# Reading a minibinder interface on a DUF2577 protein

The surface this binder covers is made of an exposed strand, its neighbouring loops and a short stretch of helix, with hydrophobic side chains set among acidic and polar ones. It belongs to a DUF2577 domain-containing protein from Lysinibacillus, and the sequence used may be just one domain. All structures and binding effects here are computed, and none has been tested in an assay.

Target sequence: MDPITELALIIKGGQDGTNASTSKSMTTGKVILPPPVALIQLNDTIDLDNEQLIFTETVVTKGLINGDEVILIPTADEQQYFVIDKAVKFDVT

Starting minibinder, 89 residues: STVTFEVGLIRVTITIRPSPVGPDYYKISVVVRVGSRENANRFVMSKENAENGPETIREVVLRLLGYGEERAARRAEEAYREALREQEQ

Folding the sequences together gives this model.
Amino acid sequence: MDPITELALIIKGGQDGTNASTSKSMTTGKVILPPPVALIQLNDTIDLDNEQLIFTETVVTKGLINGDEVILIPTADEQQYFVIDKAVKFDVT
Amino acid sequence: STVTFEVGLIRVTITIRPSPVGPDYYKISVVVRVGSRENANRFVMSKENAENGPETIREVVLRLLGYGEERAARRAEEAYREALREQEQ
């Protein structure tokens, strides 16, 4: 398959499967440094700094510390992430 | 440091600089241009994670291209290693 046809299939698949891409966009992050410096771990290798983070007033008011988990929602271009609130997971045995 | 390369009609620029968040972090920029279209992503990596960064850079380039330009993504891993070496000097 030539590169142009492959690229066209990727673009078409993205348009047809936008809901799947949207569902993969929401994730959690781990706070390394709280605002205003702000550093949040997105995954095993990528961190986000204050240029890429937008905090809700709720989460700022509650306060964040190192180790807190937060709910992240990216913009469509993935250049910025909204920090919505703290996330809590309860272990069930 | 900055490294630029081309594969076919694709131009990729990778920039690695010290991050203001702390001495153990890099600020990384990946810019992909195809003809007149340009897409970019910026993010932070710890220096420790940057050593394992080539696979991450490959994924970033693929995402910016809309997945499908494997050759450019693999070439970006090589450029990343070069830029990282220059920054660590």

The binder's fourth strand lies along the target's strand, with a hydrogen bond joining the backbones of binder Val44 and target Asp47. Its third strand, loops and first helix supply the surrounding contacts. Each round mutates the running best, initially the starting design, and is judged against it. Mutations always refer to the binder.

## The loop beyond the first helix

Round 1 tests Gly68→Arg, and the predicted verdict is inconsequential. Neither residue holds a steady contact from this loop. The pose shifts, bringing binder Phe5 and Val61 against target Leu7 and binder Arg58 against target Ile10, but the extra contacts bring no evident advantage. Glycine stays.

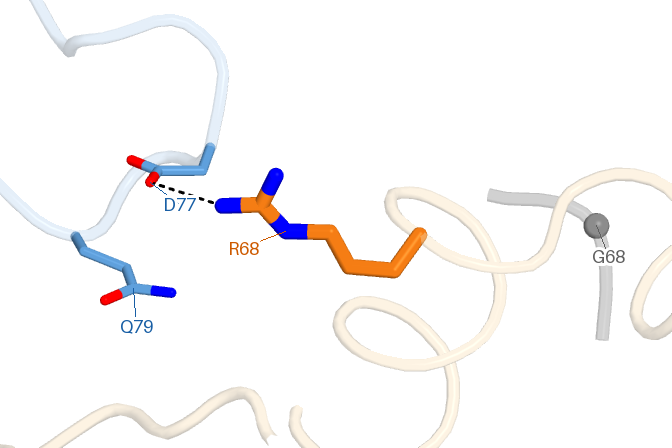
Gly68→Arg near target Asp77 and Gln79, with the old binder laid onto the new pose, the old residue gray, the new orange and the target's residues blue. The close-ups each come from a single predicted structure, whose polar contacts are dashed; the text counts only contacts that most of the models share.

Grafting Gly68→His onto the running best in round 2 leaves its predicted grip about the same. The pose moves again, but histidine also finds no lasting partner and is not kept.

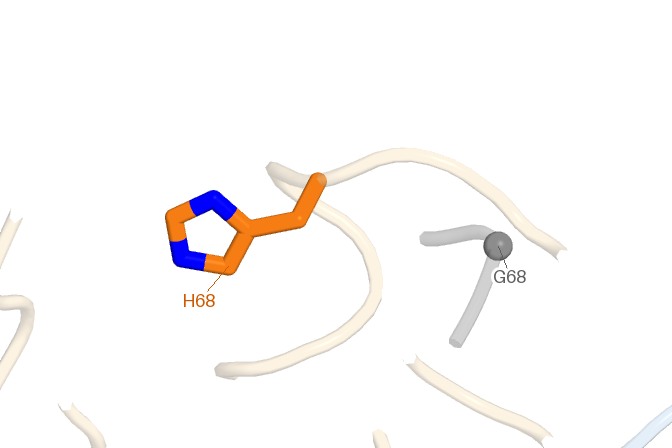
Gly68→His, with the old binder laid onto the new pose and no target residue near enough to draw.

## The fourth strand and its flanks

In round 3, modelled engagement by the Arg42→Met variant persists essentially unchanged. This fourth-strand position loses its salt bridge to target Glu51 but keeps its backbone hydrogen bond to target Gln52, while binder Lys27 settles against target Asp49. The bridge seems dispensable, though methionine is not adopted.

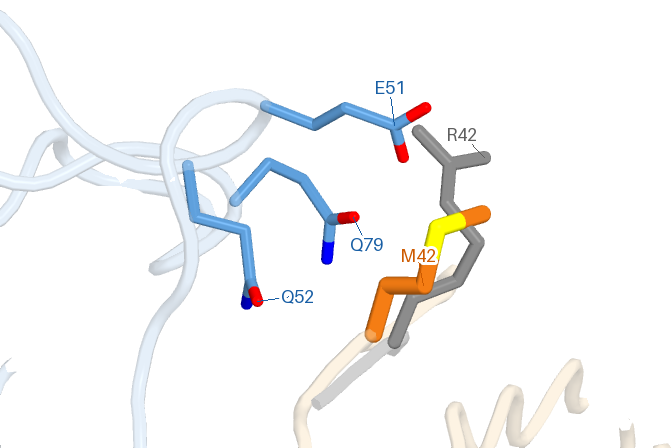
Arg42→Met with target Glu51, Gln52 and Gln79.

With Arg42→Val in round 4, predicted binding appears unaffected. Valine gives up both the salt bridge and the hydrogen bond, and only grazes target Gln52. Arginine remains, but neither of its interactions looks essential.

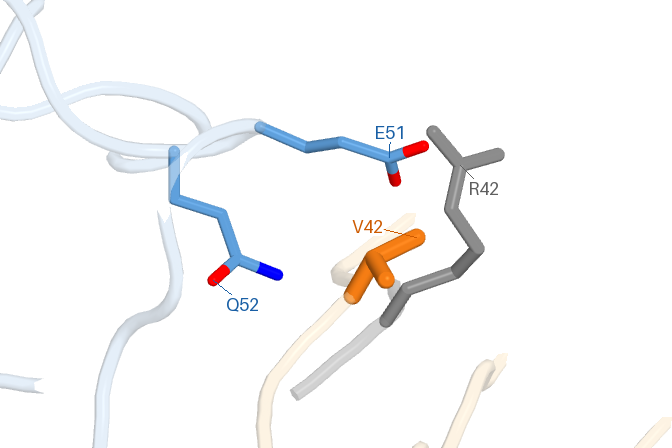
Arg42→Val with target Glu51 and Gln52.

Round 5 tests Val44→Lys + Arg63→Gln, and the computed verdict is detrimental. Binder Val44 normally nestles against target Leu39, Asp47 and Asp49, while Arg63, on the binder's first helix, forms a salt bridge with target Glu78. The variant cannot be placed reliably and is dropped. A long, charged lysine may fit poorly despite the nearby acids, or the loss of arginine's charge may matter.

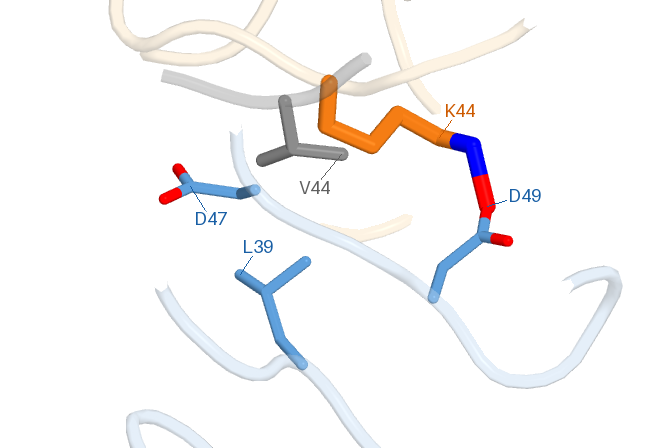
Val44→Lys with target Leu39, Asp47 and Asp49.

Adding Tyr25→Thr + Arg63→Val in round 6 loosens the predicted grip. In the running best, which stands, third-strand Tyr25 rests on target Leu39 and Arg63 reaches target Glu78. Both replacements may be too short for those partners, but the variant's pose is uncertain and the two effects cannot be separated.

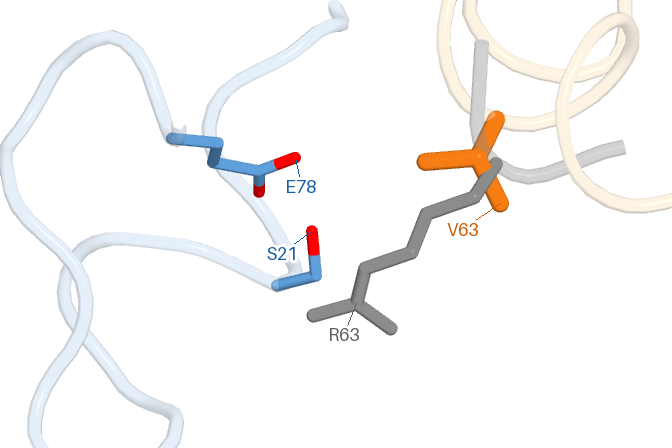
Arg63→Val with target Ser21 and Glu78.

## Around the target's Asp44 to Asp47 segment

In round 7, computed engagement by the Asn49→Arg variant holds steady. From this binder loop, both residues hydrogen-bond to the backbone of target Asp44 and lean on target Thr45. Both can donate hydrogen bonds, which plausibly makes them interchangeable. Asparagine is retained.

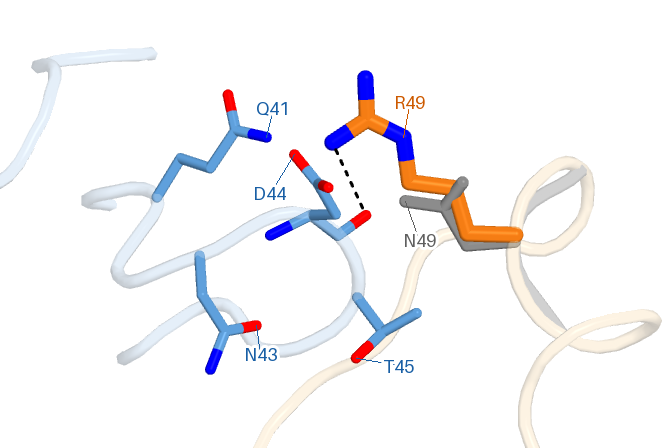
Asn49→Arg with target Gln41, Asn43, Asp44 and Thr45.

In the presence of Thr56→Gln in round 8, modelled binding appears unaffected. On the binder's first helix, threonine hydrogen-bonds to target Thr45 and touches target Ile46. Glutamine lies against both without that bond, suggesting that packing can stand in for it. The running best is unchanged.

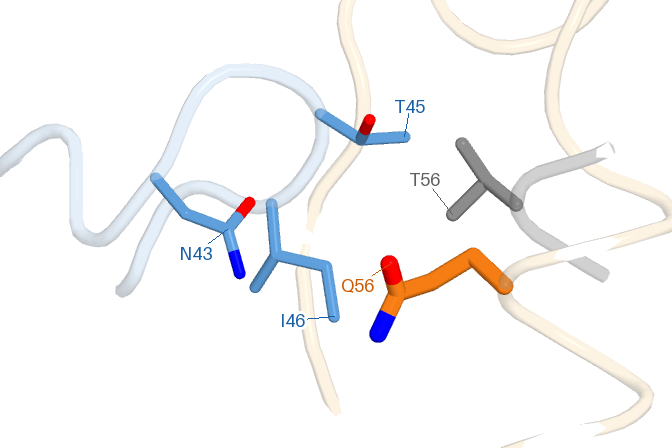
Thr56→Gln with target Asn43, Thr45 and Ile46.

Round 9 tests Val44→Leu, and the predicted effect is detrimental. Valine's fit against target Leu39, Asp47 and Asp49 gives way to an uncertain pose, so being hydrophobic is apparently not enough. Valine is compact and branches at its beta carbon, a shape that favors strands, whereas the longer leucine may disturb the backbone pairing. Valine stays.

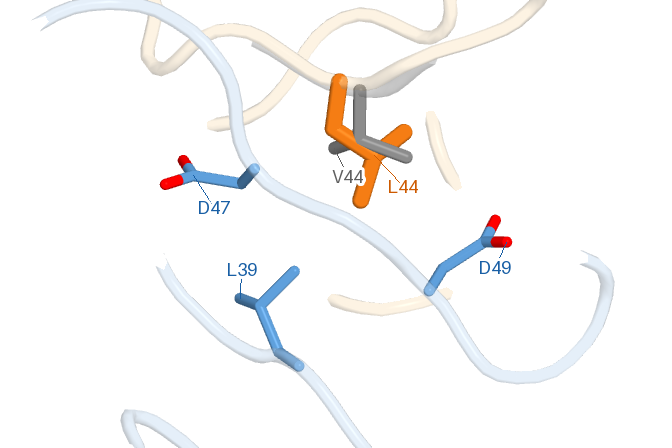
Val44→Leu with target Leu39, Asp47 and Asp49.

## The rim of the interface

Grafting Gly68→Asn onto the running best in round 10 leaves its computed grip much as it was. Binder Lys27 gains packing against target Asp49, but position 68 still has no stable partner. The mutation is set aside.

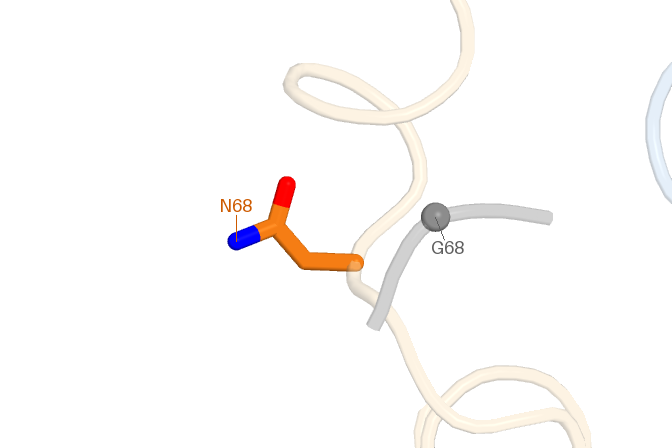
Gly68→Asn, with the old binder laid onto the new pose and no target residue within drawing range.

In round 11, predicted engagement by the Tyr67→Ile variant stays level. This loop tyrosine only brushes target Ile10, and isoleucine makes no persistent contact, so there is probably little to lose. Tyrosine remains.

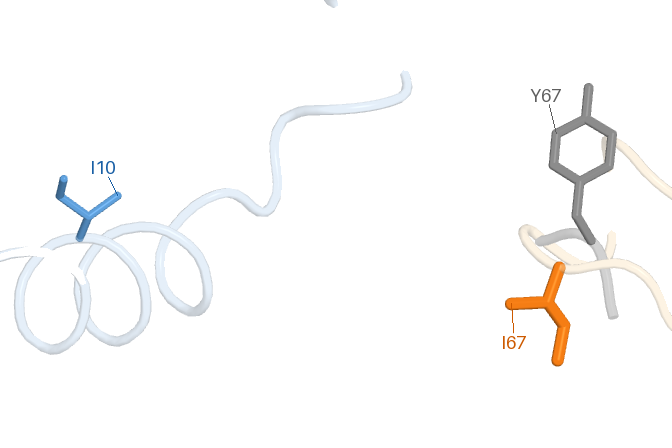
Tyr67→Ile with target Ile10.

With Leu9→Arg + Arg42→Ala in round 12, predicted binding appears enhanced, and the variant becomes the running best. Binder loop position 9 has no steady target contact before or after. Binder Ala42 loses the salt bridge to target Glu51 but keeps the backbone hydrogen bond to target Gln52, and the pose shifts. These contacts do not explain the gain, and neither mutation can be credited alone.

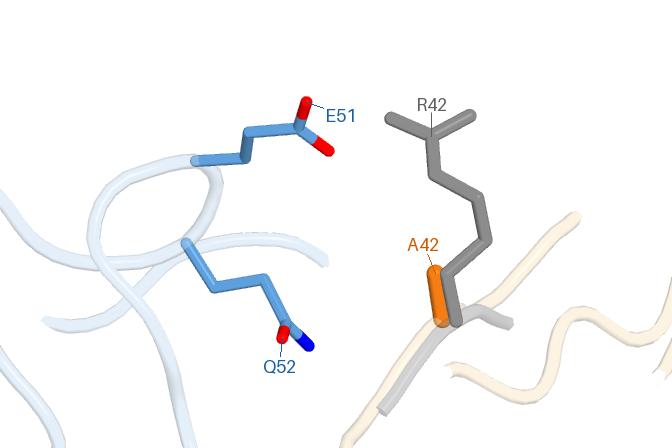
Arg42→Ala with target Glu51 and Gln52.

## The binder's face toward target Thr45 and Ile46

Round 13 tests Asn49→Glu + Thr56→Val, and the computed verdict is strongly detrimental. No dependable pose emerges, and the pair is discarded. Charged glutamate cannot donate asparagine's hydrogen bond to the backbone of target Asp44, and may be repelled by that acidic residue. Valine lacks the hydroxyl that bonds to target Thr45, although round 8 suggests that losing this bond need not be costly. Either mutation, or both, could be responsible.

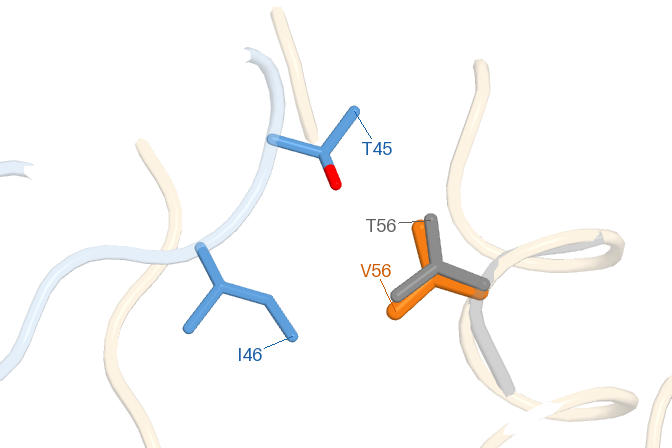
Thr56→Val with target Thr45 and Ile46, the variant laid onto the earlier design's pose.

Grafting Glu51→Pro onto the running best in round 14 improves its predicted grip, and the mutation is carried forward. This binder loop position makes no lasting target contact in either form. The pose shifts and binder Asn49 stops resting on target Thr45, which does not account for a gain. Proline may stiffen the loop, or removing a negative charge may suit this acidic surface.

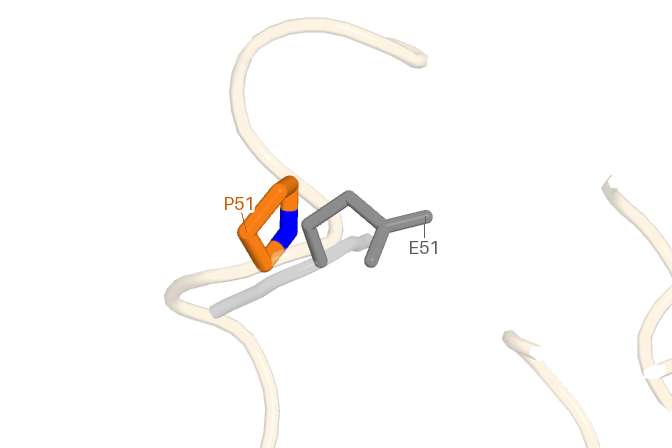
Binder Glu51→Pro, with no target residue close enough to show.

In round 15, modelled engagement by the Phe43→Leu + Thr56→Leu variant wanes sharply. Binder Phe43, on the fourth strand, and Thr56 both press on target Ile46 in the running best, while the variant has no trustworthy placement. Removing an aromatic ring and enlarging its neighbour may spoil their shared fit, but the individual effects are unknown. Neither mutation is kept.

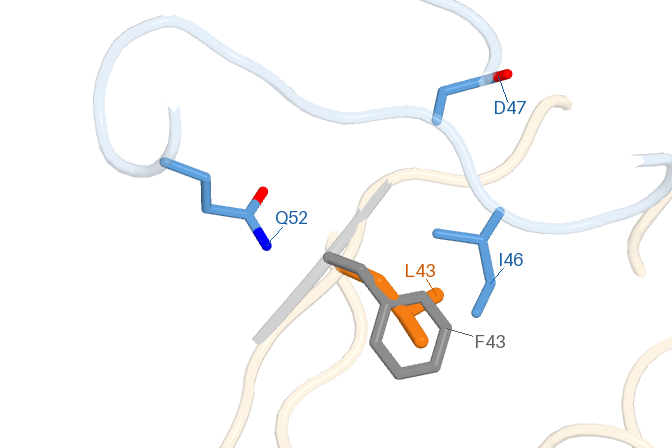
Phe43→Leu with target Ile46, Asp47 and Gln52, the variant laid onto the earlier design's pose.

## The target's Leu39 patch and the binder's first helix

In the presence of Tyr25→Leu in round 16, computed binding appears diminished. Tyrosine sits against target Leu39, whereas leucine only skims target Leu39 and Asp47. The hydrogen bonds from binder Ala42 to target Gln52 and from binder Thr56 to target Thr45 also disappear. The broad ring may therefore help seat the wider interface, and it is retained.

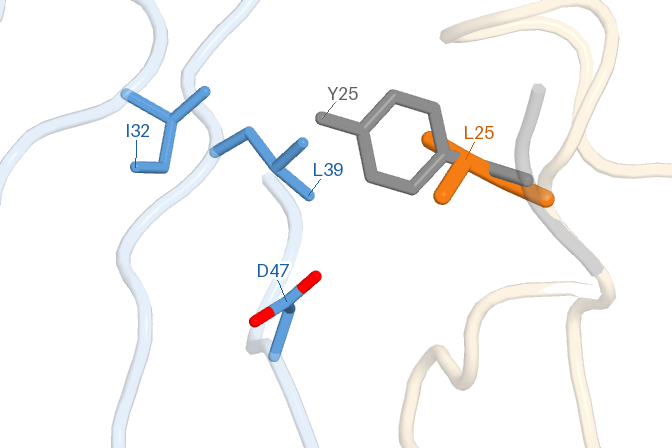
Tyr25→Leu with target Ile32, Leu39 and Asp47.

Round 17 tests Leu62→Ala, and the predicted verdict is strongly beneficial, making this variant the running best. Neither residue at this first-helix position is in steady touch with the target, so contacts offer no explanation. Alanine favors helices, and its small size might let this one settle differently within the binder.

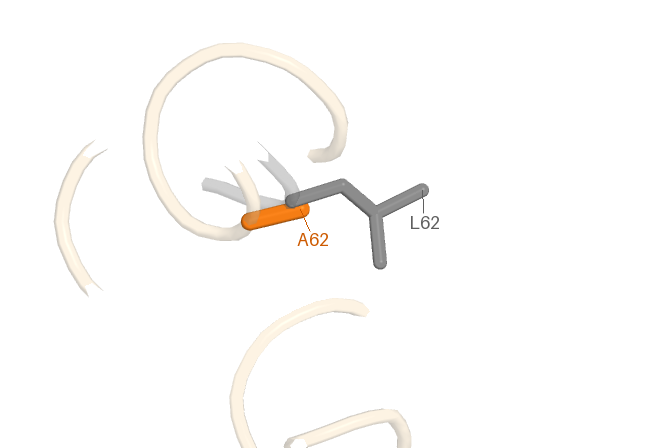
Leu62→Ala, with no target residue near enough to draw.

Adding Val44→Trp in round 18 greatly loosens the predicted grip. Valine's close fit against target Leu39, Asp47 and Asp49 is replaced by a pose too uncertain to interpret. As with leucine, extra bulk probably obstructs the strand pairing, and the mutation is dropped.

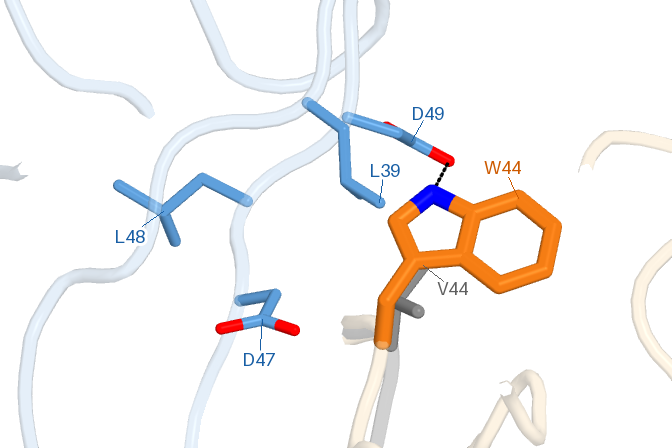
Val44→Trp with target Leu39, Asp47, Leu48 and Asp49.

## The interface as a whole

The overall best design carries Leu9→Arg + Arg42→Ala + Glu51→Pro + Leu62→Ala and is predicted to bind far better than the start. Most original contacts survive, and binder Asn39 now hydrogen-bonds to target Gln79, with binder Asn41 lying against the same residue.

Final sequence: STVTFEVGRIRVTITIRPSPVGPDYYKISVVVRVGSRENANAFVMSKENAPNGPETIREVVARLLGYGEERAARRAEEAYREALREQEQ

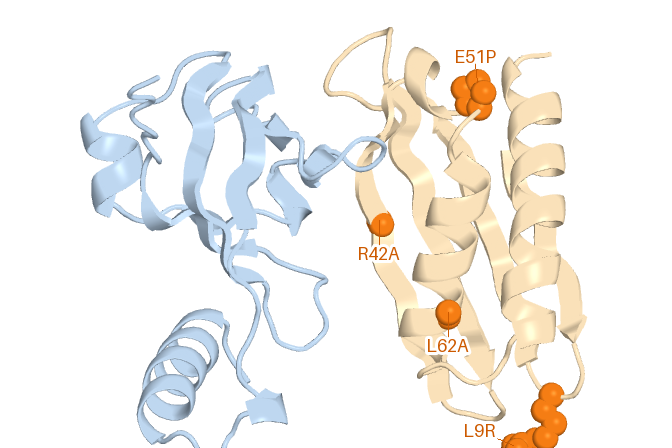
The whole final complex, with the target pale blue, the binder pale orange and the side chains that differ from the start as orange spheres.

The predictions favor a binder that pairs a strand with the backbone of target Asp47 and places a compact valine there, at binder position 44. They also favor the aromatic Tyr25 of the binder against target Leu39. Single mutations support both preferences.

Evidence for the surrounding positions is less direct, because the losses there come from paired mutations. It points toward keeping binder Phe43 on target Ile46, a hydrogen-bond donor at binder position 49 for the backbone of target Asp44, a polar residue at binder position 56 that fits against target Thr45 and Ile46, and binder Arg63 opposite target Glu78. Binder Lys27 bridges to target Asp49 and Glu51 in both the starting and final designs, but its importance is untested.

The predictions disfavor enlarging binder position 44 or shrinking position 25 and, more tentatively, placing an acid at 49 or a purely hydrophobic residue at 56. Binder position 42 needs no salt bridge, and positions 67 and 68 are indifferent to the changes tried. What they favor is preserving the central contacts while adjusting the scaffold around them, as with the binder's Pro51 and Ala62.